Client: The target is a GST C-terminal domain-containing protein from Cyanobacteriota: MSGVYEILAKIKAKPGMYLGRPSVSDLFMFLVGYECSRSELGIENTEEEEDFYGEFQPWLQKNLGIKTVSSWSKMIMLYCHDEKAGFEKFFSLLDEFKQRNQDLIGNEVNNTSEAVSIGLKH

The starting nanobody is: QLQLVESGGGLVQAGGSMRLSCAASGTFITYAYGWHRQAPGKQRELVAKILGRRTYYDDSVKGRFTISRDNTKNTVYLQMNSLKVEDTAVYYCAAGLPLLADYLYWGQGTQVTVSS

Structure prediction before any mutation:
């Protein structure tokens, strides 16, 4: 099913085609327009989209140590000298965000190994 | 076009409870919903918001207020417990796109009055 991560991958590959330039501020507004269109068409958000829309901003605030309620595009631009650097930084941060659950899953598997906890031989 | 209608307000004694309802028409589950309040002479302030299963509460209401939604009734609720005189305000339901700071749609408001 098509969703926000698919469109983000397309924009990352061809920012000129979708945005006119690699720009984190233009990316943010593109996603607002995308979301608006899907809402007007009655298309329900997927679980991945609810996760991104609901958790990326708070995660970013925690990750950067920022308490402002400004949009994530403006928060990223605080640390970047131009829009292209911000665009690249967004995708780097997005990769970190998507990996946050894999670290938790990996730790849980290690902590719950029955073979290790049985420890009969050793 | 989404329309929002609040109900459930009124007069309640301090320490009491009240539930506000916000009935939505249109595409209910794609929006972020918020409850805001405005006391006389003060600016409108966010009280709680909900997107999917995720909720946020202003510190002044944490532990006392609960926002929830019922997709089958296209309705968002604000359960208000342990009410204080300071909670007296007009309460507004609002809906917007998850990425925007501002809301696209506002209800007309419902008065909540907490008496000592």
């Amino acid at each position: 099913m098509s969703g926000v991560y698919e469109i983000l991958a397309k924009i990352k590959a061809k920012p000129g085609m979708y945005l006119g330039r690699p720009s984190v501020s233009d990316l943010f507004m593109f996603l607002v327009g995308y979301e608006c269109s899907r809402s007007e068409l009655g298309i329900e958000n997927t679980e991945e989209e609810e996760d991104f829309y609901g958790e990326f901003q708070p995660w970013l605030q925690k990750n950067l140590g920022i308490k402002t309620v400004s949009s994530w595009s403006k928060m990223i631009m605080l640390y970047c000298h131009d829009e292209k650097a911000g665009f690249e930084k967004f995708f780097s941060l997005l990769d970190e965000f998507k990996q946050r659950n894999q670290d938790l899953i990996g730790n849980e598997v290690n902590n719950t190994s029955e073979a290790v906890s049985i420890g009969l031989k050793h | 076009q989404l329309q929002l209608v609040e109900s459930g307000g009124g007069l309640v004694q301090a320490g009491g409870s009240m539930r506000l309802s916000c009935a939505a028409s249109g595409t209910f589950i794609t929006y972020a919903y918020g409850w805001h309040r405005q006391a006389p002479g003060k600016q409108r302030e966010l009280v709680a918001k909900i997107l999917g299963r995720r909720t946020y509460y202003d510190d002044s209401v944490k532990g006392r207020f609960t926002i929830s939604r019922d997709n089958t009734k296209n309705t968002v609720y604000l359960q208000m417990n342990s009410l204080k005189v300071e909670d007296t305000a007009v309460y507004y339901c609002a809906a917007g796109l998850p990425l925007l700071a501002d809301y696209l749609y506002w209800g007309q408001g419902t008065q909540v009055t907490v008496s000592s």

Consultant: Every structure and binding outcome discussed here is computed, not measured.

Client: Numbering sequentially along each chain, the first edit is T27W in the binder's CDR1, where threonine touches target G42. What happens?

Consultant: Predicted binding is about the same, so the starting design remains the template. W27 finds no steady partner, and contacts gained elsewhere bring no net benefit.

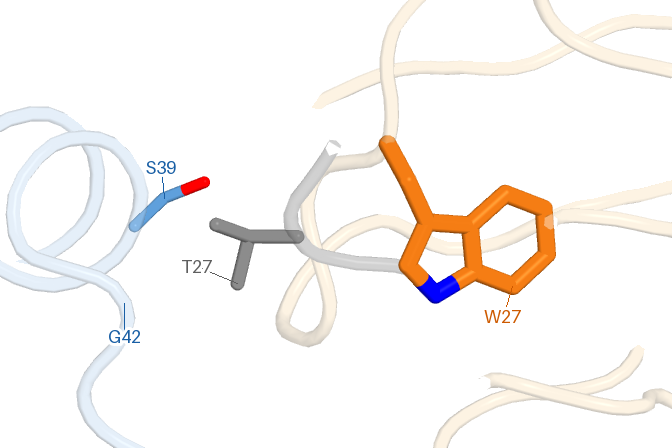
T27W near target S39 and G42, with the old side chain gray, the new one orange and target residues blue. These views use one predicted model apiece and draw its polar contacts as dashes; a bond that most other predictions lack is treated as absent in the text.

Client: What about T30Q/L97E/P98S? T30 touches target S39, while in CDR3, L97 meets target E35 and C36, and P98 meets E35 and Y53.

Consultant: Predicted binding is far weaker, with no reliable pose. E97 may repel target E35, but no single edit can be blamed.

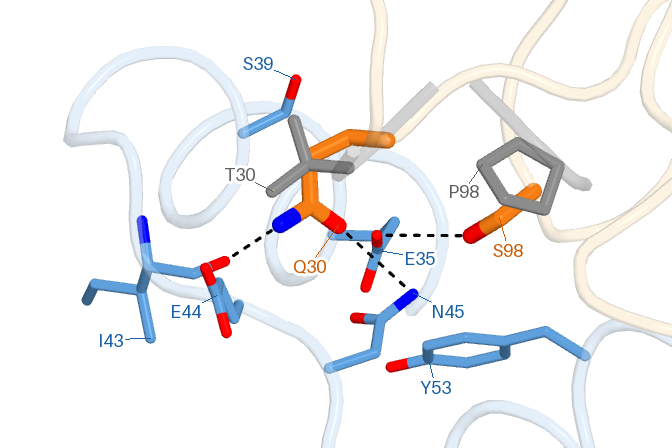
T30Q/P98S with target E35, S39, I43, E44, N45 and Y53.

Client: And T30N alone, changing that threonine against target S39?

Consultant: This variant has far stronger predicted binding and becomes the template. N30 hydrogen-bonds to the target backbone at I43 and N45 and to the N45 side chain, resting against E44 and N45. Binder I29 adds a backbone hydrogen bond to target S39. Asparagine's amide, both donor and acceptor, seems well matched to this loop.

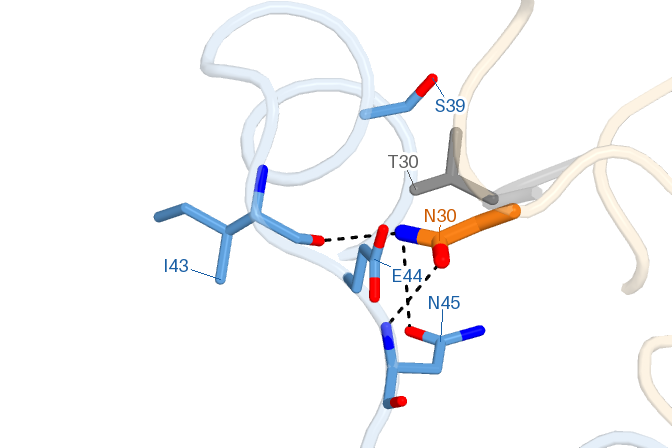
T30N with target S39, I43, E44 and N45.

Client: In CDR2, L51 lies against target Y53. How does L51F fare?

Consultant: Predicted binding is stronger, and the template takes F51. The pose shifts, and the ring covers target E50, Y53 and G54, probably fitting this helical surface more fully than leucine.

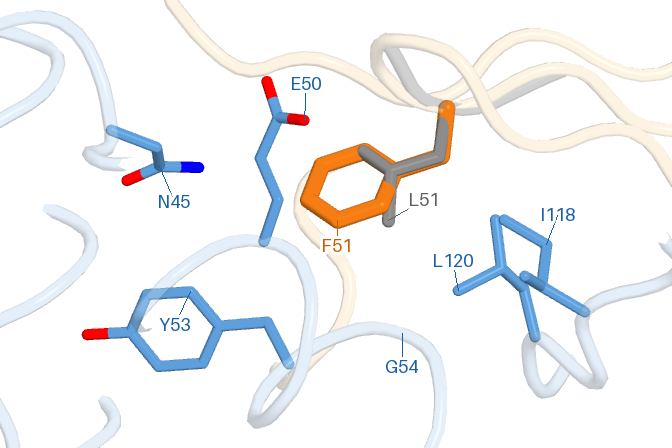
L51F, with the old binder laid onto the new pose, beside target N45, E50, Y53, G54, I118 and L120.

Client: A101 in CDR3 has no steady contact. What does A101I do?

Consultant: It leaves predicted binding about level, so the template stands. In a shifted pose, I101 touches target S71 and forms a backbone hydrogen bond with K121, without evident benefit.

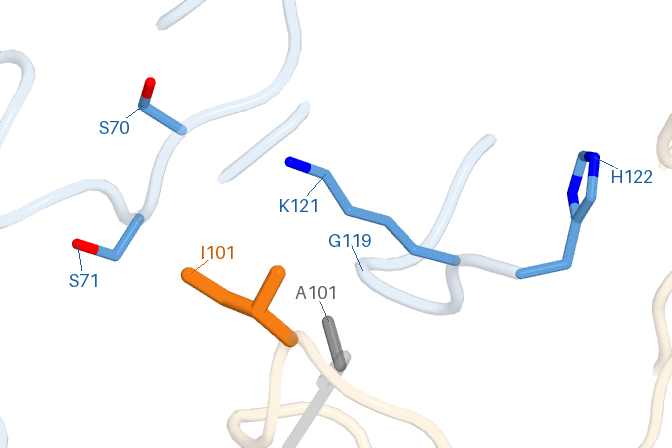
A101I with target S70, S71, G119, K121 and H122.

Client: L99 in CDR3 nestles among target F28, L31, V32, E35 and Y53. What about L99A?

Consultant: Predicted binding weakens, and L99 stays. Alanine retains the backbone hydrogen bond to target E35 but packs against only V32, suggesting that this largely hydrophobic patch needs a bigger side chain.

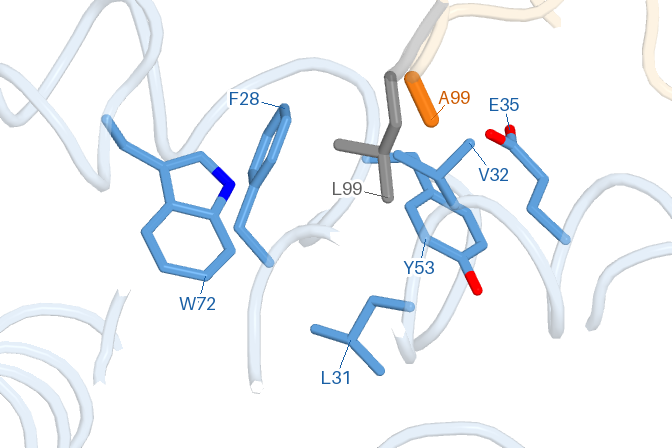
L99A with target F28, L31, V32, E35, Y53 and W72.

Client: And Y33V/R53G/T55I? Y33 in CDR1 has no steady partner. In CDR2, R53 forms a salt bridge with target E47, and T55 grazes target V116 and I118.

Consultant: Predicted binding hardly changes, and the template is kept. The pose shifts and the bridge disappears. V33 stays free, G53 brushes target E50, and I55 brushes target S113 and A115. Gains elsewhere may offset the losses.

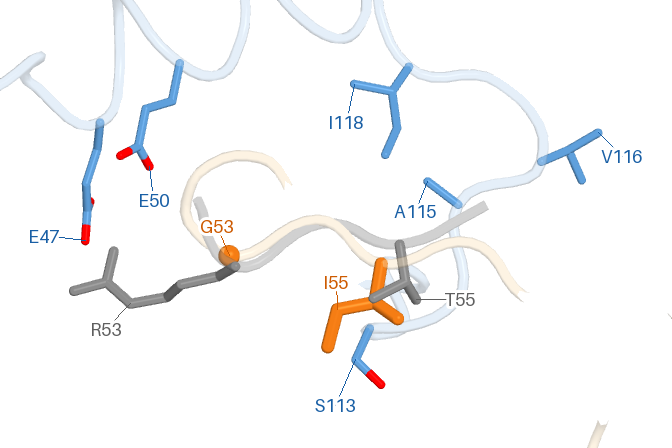
R53G/T55I with target E47, E50, S113, A115, V116 and I118.

Client: What of Y31R/F51L/A101S? Y31 in CDR1 grazes target S39, F51 covers target E50, Y53 and G54, and A101 is unengaged.

Consultant: Binding is predicted to be far weaker, so the variant is dropped. In a shifted pose, R31 bonds with target S39 and E40, S101 skims target V69, and L51 retains only target Y53. Losing the ring probably contributes, given the L51F result.

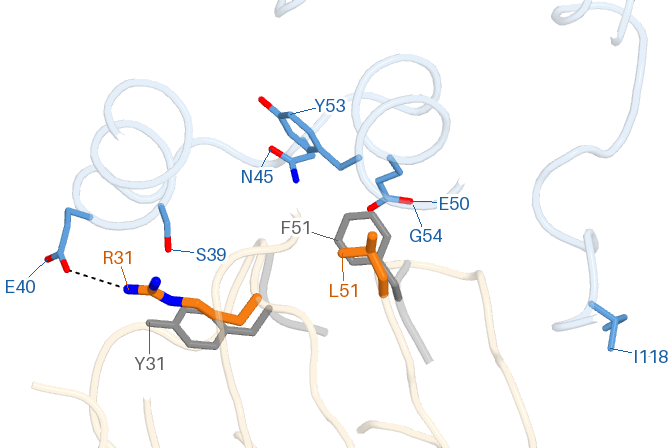
Y31R/F51L with target S39, E40, N45, E50, Y53, G54 and I118.

Client: How about T55I/Y56D/A101I? T55 skims target V116 and I118, neighbouring Y56 rests on I118, and A101 lacks a partner.

Consultant: Predicted binding is similar, leaving the template unchanged. The pose moves and none of the new residues holds a contact, so Y56's packing seems dispensable here.

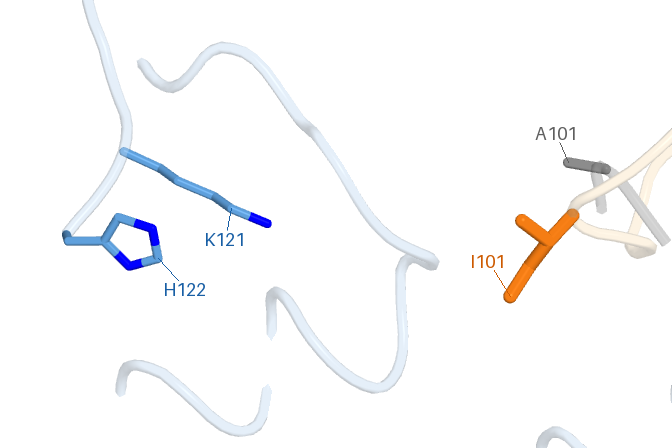
A101I with target K121 and H122.

Client: And T55I by itself, at that light contact with target V116 and I118?

Consultant: Predicted binding holds steady, and T55 stays. The pose shifts, leaving isoleucine without a lasting contact.

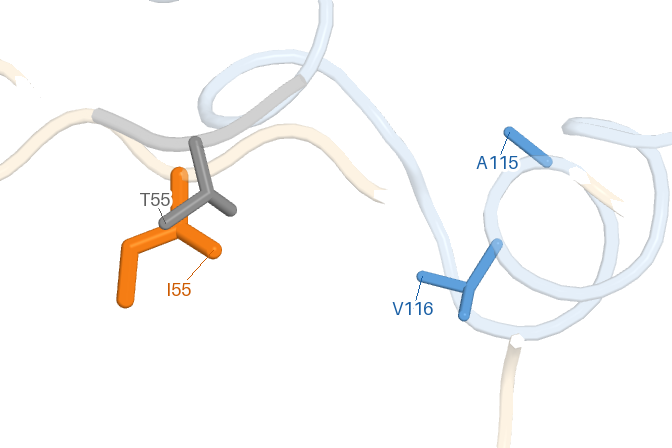
T55I with target A115 and V116.

Client: What does R53K do, given arginine's salt bridge to target E47?

Consultant: It makes little difference to predicted binding and is not adopted. Lysine forms the same bridge, as its positive charge allows.

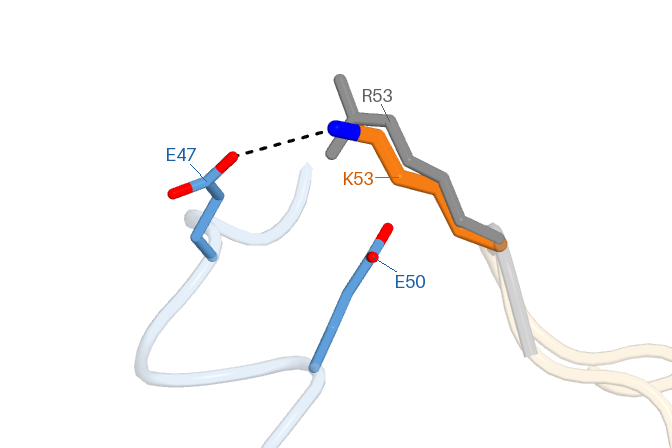
R53K with target E47 and E50.

Client: What about I29V/N30T/A101I? I29 touches target S39, G42 and E44, N30 bonds to target I43 and N45, and A101 is free.

Consultant: Predicted binding is far weaker, so the template stands. The pose shifts, with V29 touching only target E44, T30 returning to target S39, and I101 meeting target S70. Losing asparagine's hydrogen bonds is the likeliest cause, though this variant does not isolate it.

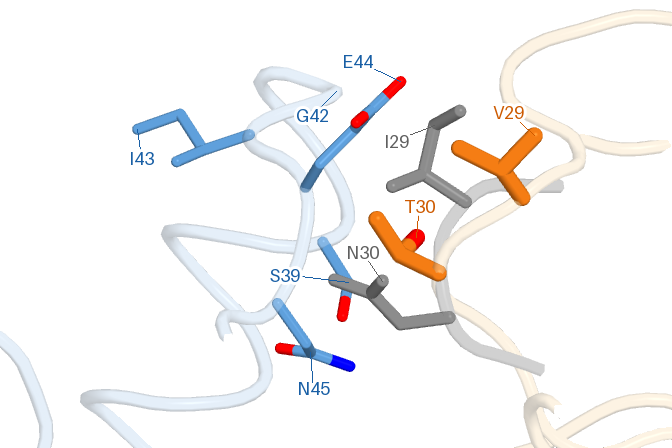
I29V/N30T with target S39, G42, I43, E44 and N45.

Client: And A32V/G96R/A101I, spanning CDR1 and CDR3? None of the old residues steadily contacts the target.

Consultant: Predicted binding is stronger, and all three edits enter the template. I101 lies against target V69, S70, S71 and H122, with a backbone hydrogen bond to H122. R96 grazes target H122, V32 has no steady partner, and binder R53 gains a bridge to target E50. Since A101I alone was neutral, the other edits may help position CDR3, but the credit belongs to the combination.

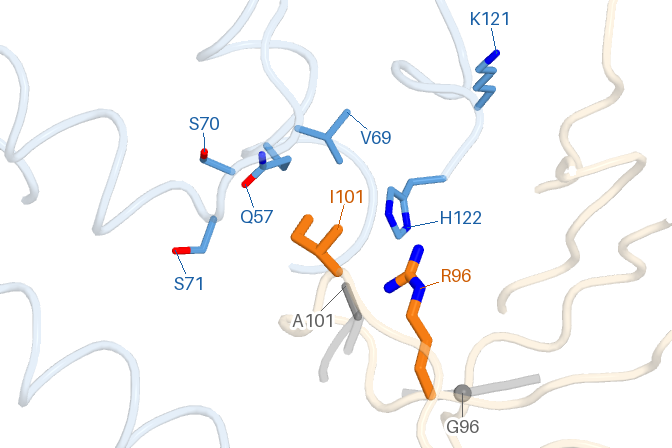
G96R/A101I with target Q57, V69, S70, S71, K121 and H122.

Client: In this template T55 has no steady contact. What does T55W give?

Consultant: Much the same predicted binding, so it is not kept. Tryptophan reaches target G119, apparently too peripheral a contact to matter.

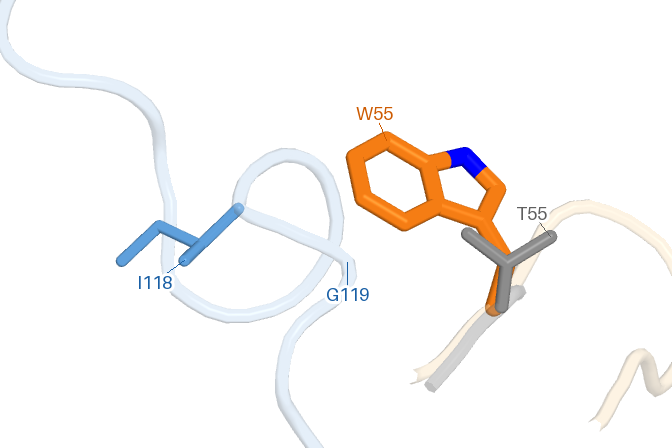
T55W with target I118 and G119.

Client: How does N30H fare, replacing the asparagine that engages target I43, E44 and N45?

Consultant: Predicted binding is weaker, and N30 remains. Histidine keeps the bond to target I43 and engages E35, R38 and S39, but loses N45. Binder L99 also loses its hold on target E35, so the ring may compete for that residue.

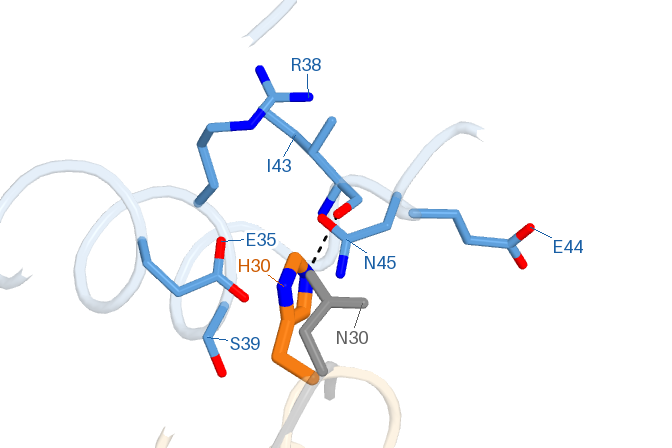
N30H with target E35, R38, S39, I43, E44 and N45.

Client: And P98V, where proline sits against target E35 and Y53?

Consultant: Weaker binding is predicted, so P98 stays. Valine keeps both contacts and adds a backbone hydrogen bond to target E35, but binder I29, L99 and I101 lose interactions with target S39, W72 and S71, respectively. Proline's rigidity may hold CDR3 in shape.

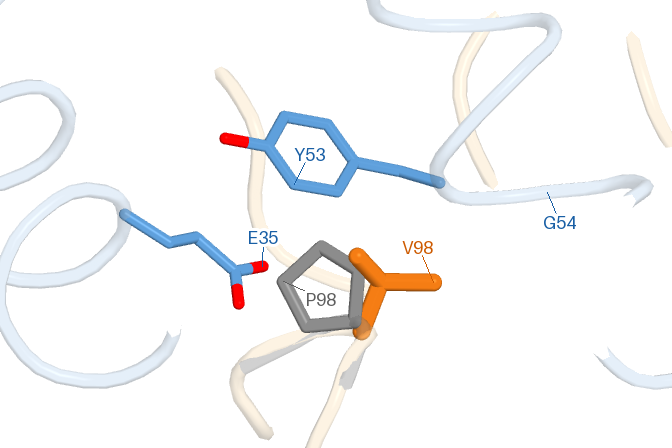
P98V with target E35, Y53 and G54.

Client: What about T55A, trimming that unengaged threonine?

Consultant: Predicted binding is essentially unchanged, and the template stands. Alanine finds no steady partner either.

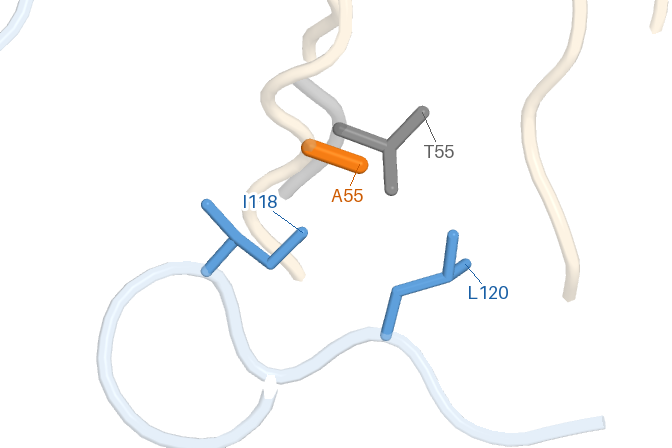
T55A with target I118 and L120.

Client: Which design comes out best overall?

Consultant: The one carrying T30N/A32V/L51F/G96R/A101I, with far stronger predicted binding than the start and a confidently modelled interface: QLQLVESGGGLVQAGGSMRLSCAASGTFINYVYGWHRQAPGKQRELVAKIFGRRTYYDDSVKGRFTISRDNTKNTVYLQMNSLKVEDTAVYYCAARLPLLIDYLYWGQGTQVTVSS

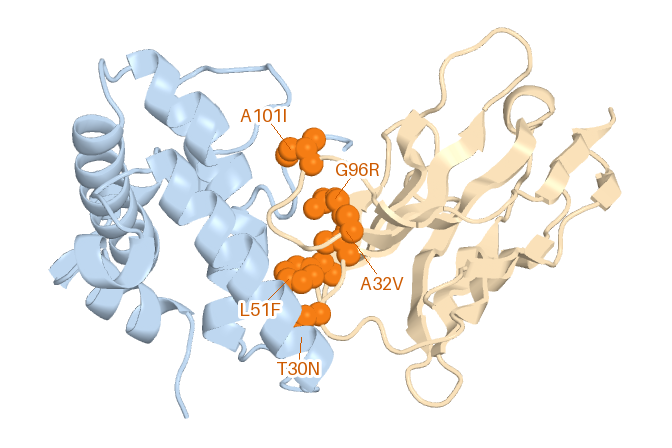
The final complex, with the target pale blue, the binder pale orange and side chains that differ from the start as orange spheres.

Client: So what does this target want from a binder?

Consultant: The predictions favor asparagine at binder position 30 to hydrogen-bond with the target's I43 to N45 loop, phenylalanine at 51 against target E50, Y53 and G54, and leucine at 99 in the hydrophobic patch around target F28, L31 and V32. They also favor proline at 98, and isoleucine at 101 when accompanied by binder V32 and R96. Binder R54 pairs with target E50, D51 and E55, though no edit tests its importance, while positions 27, 53 and 55 tolerate the changes tried.

They argue against threonine or histidine at 30, valine at 98, shrinking 51 or 99 and, less certainly, placing an acid beside target E35. Extra contacts alone do not ensure stronger predicted binding, especially when they disturb these anchors.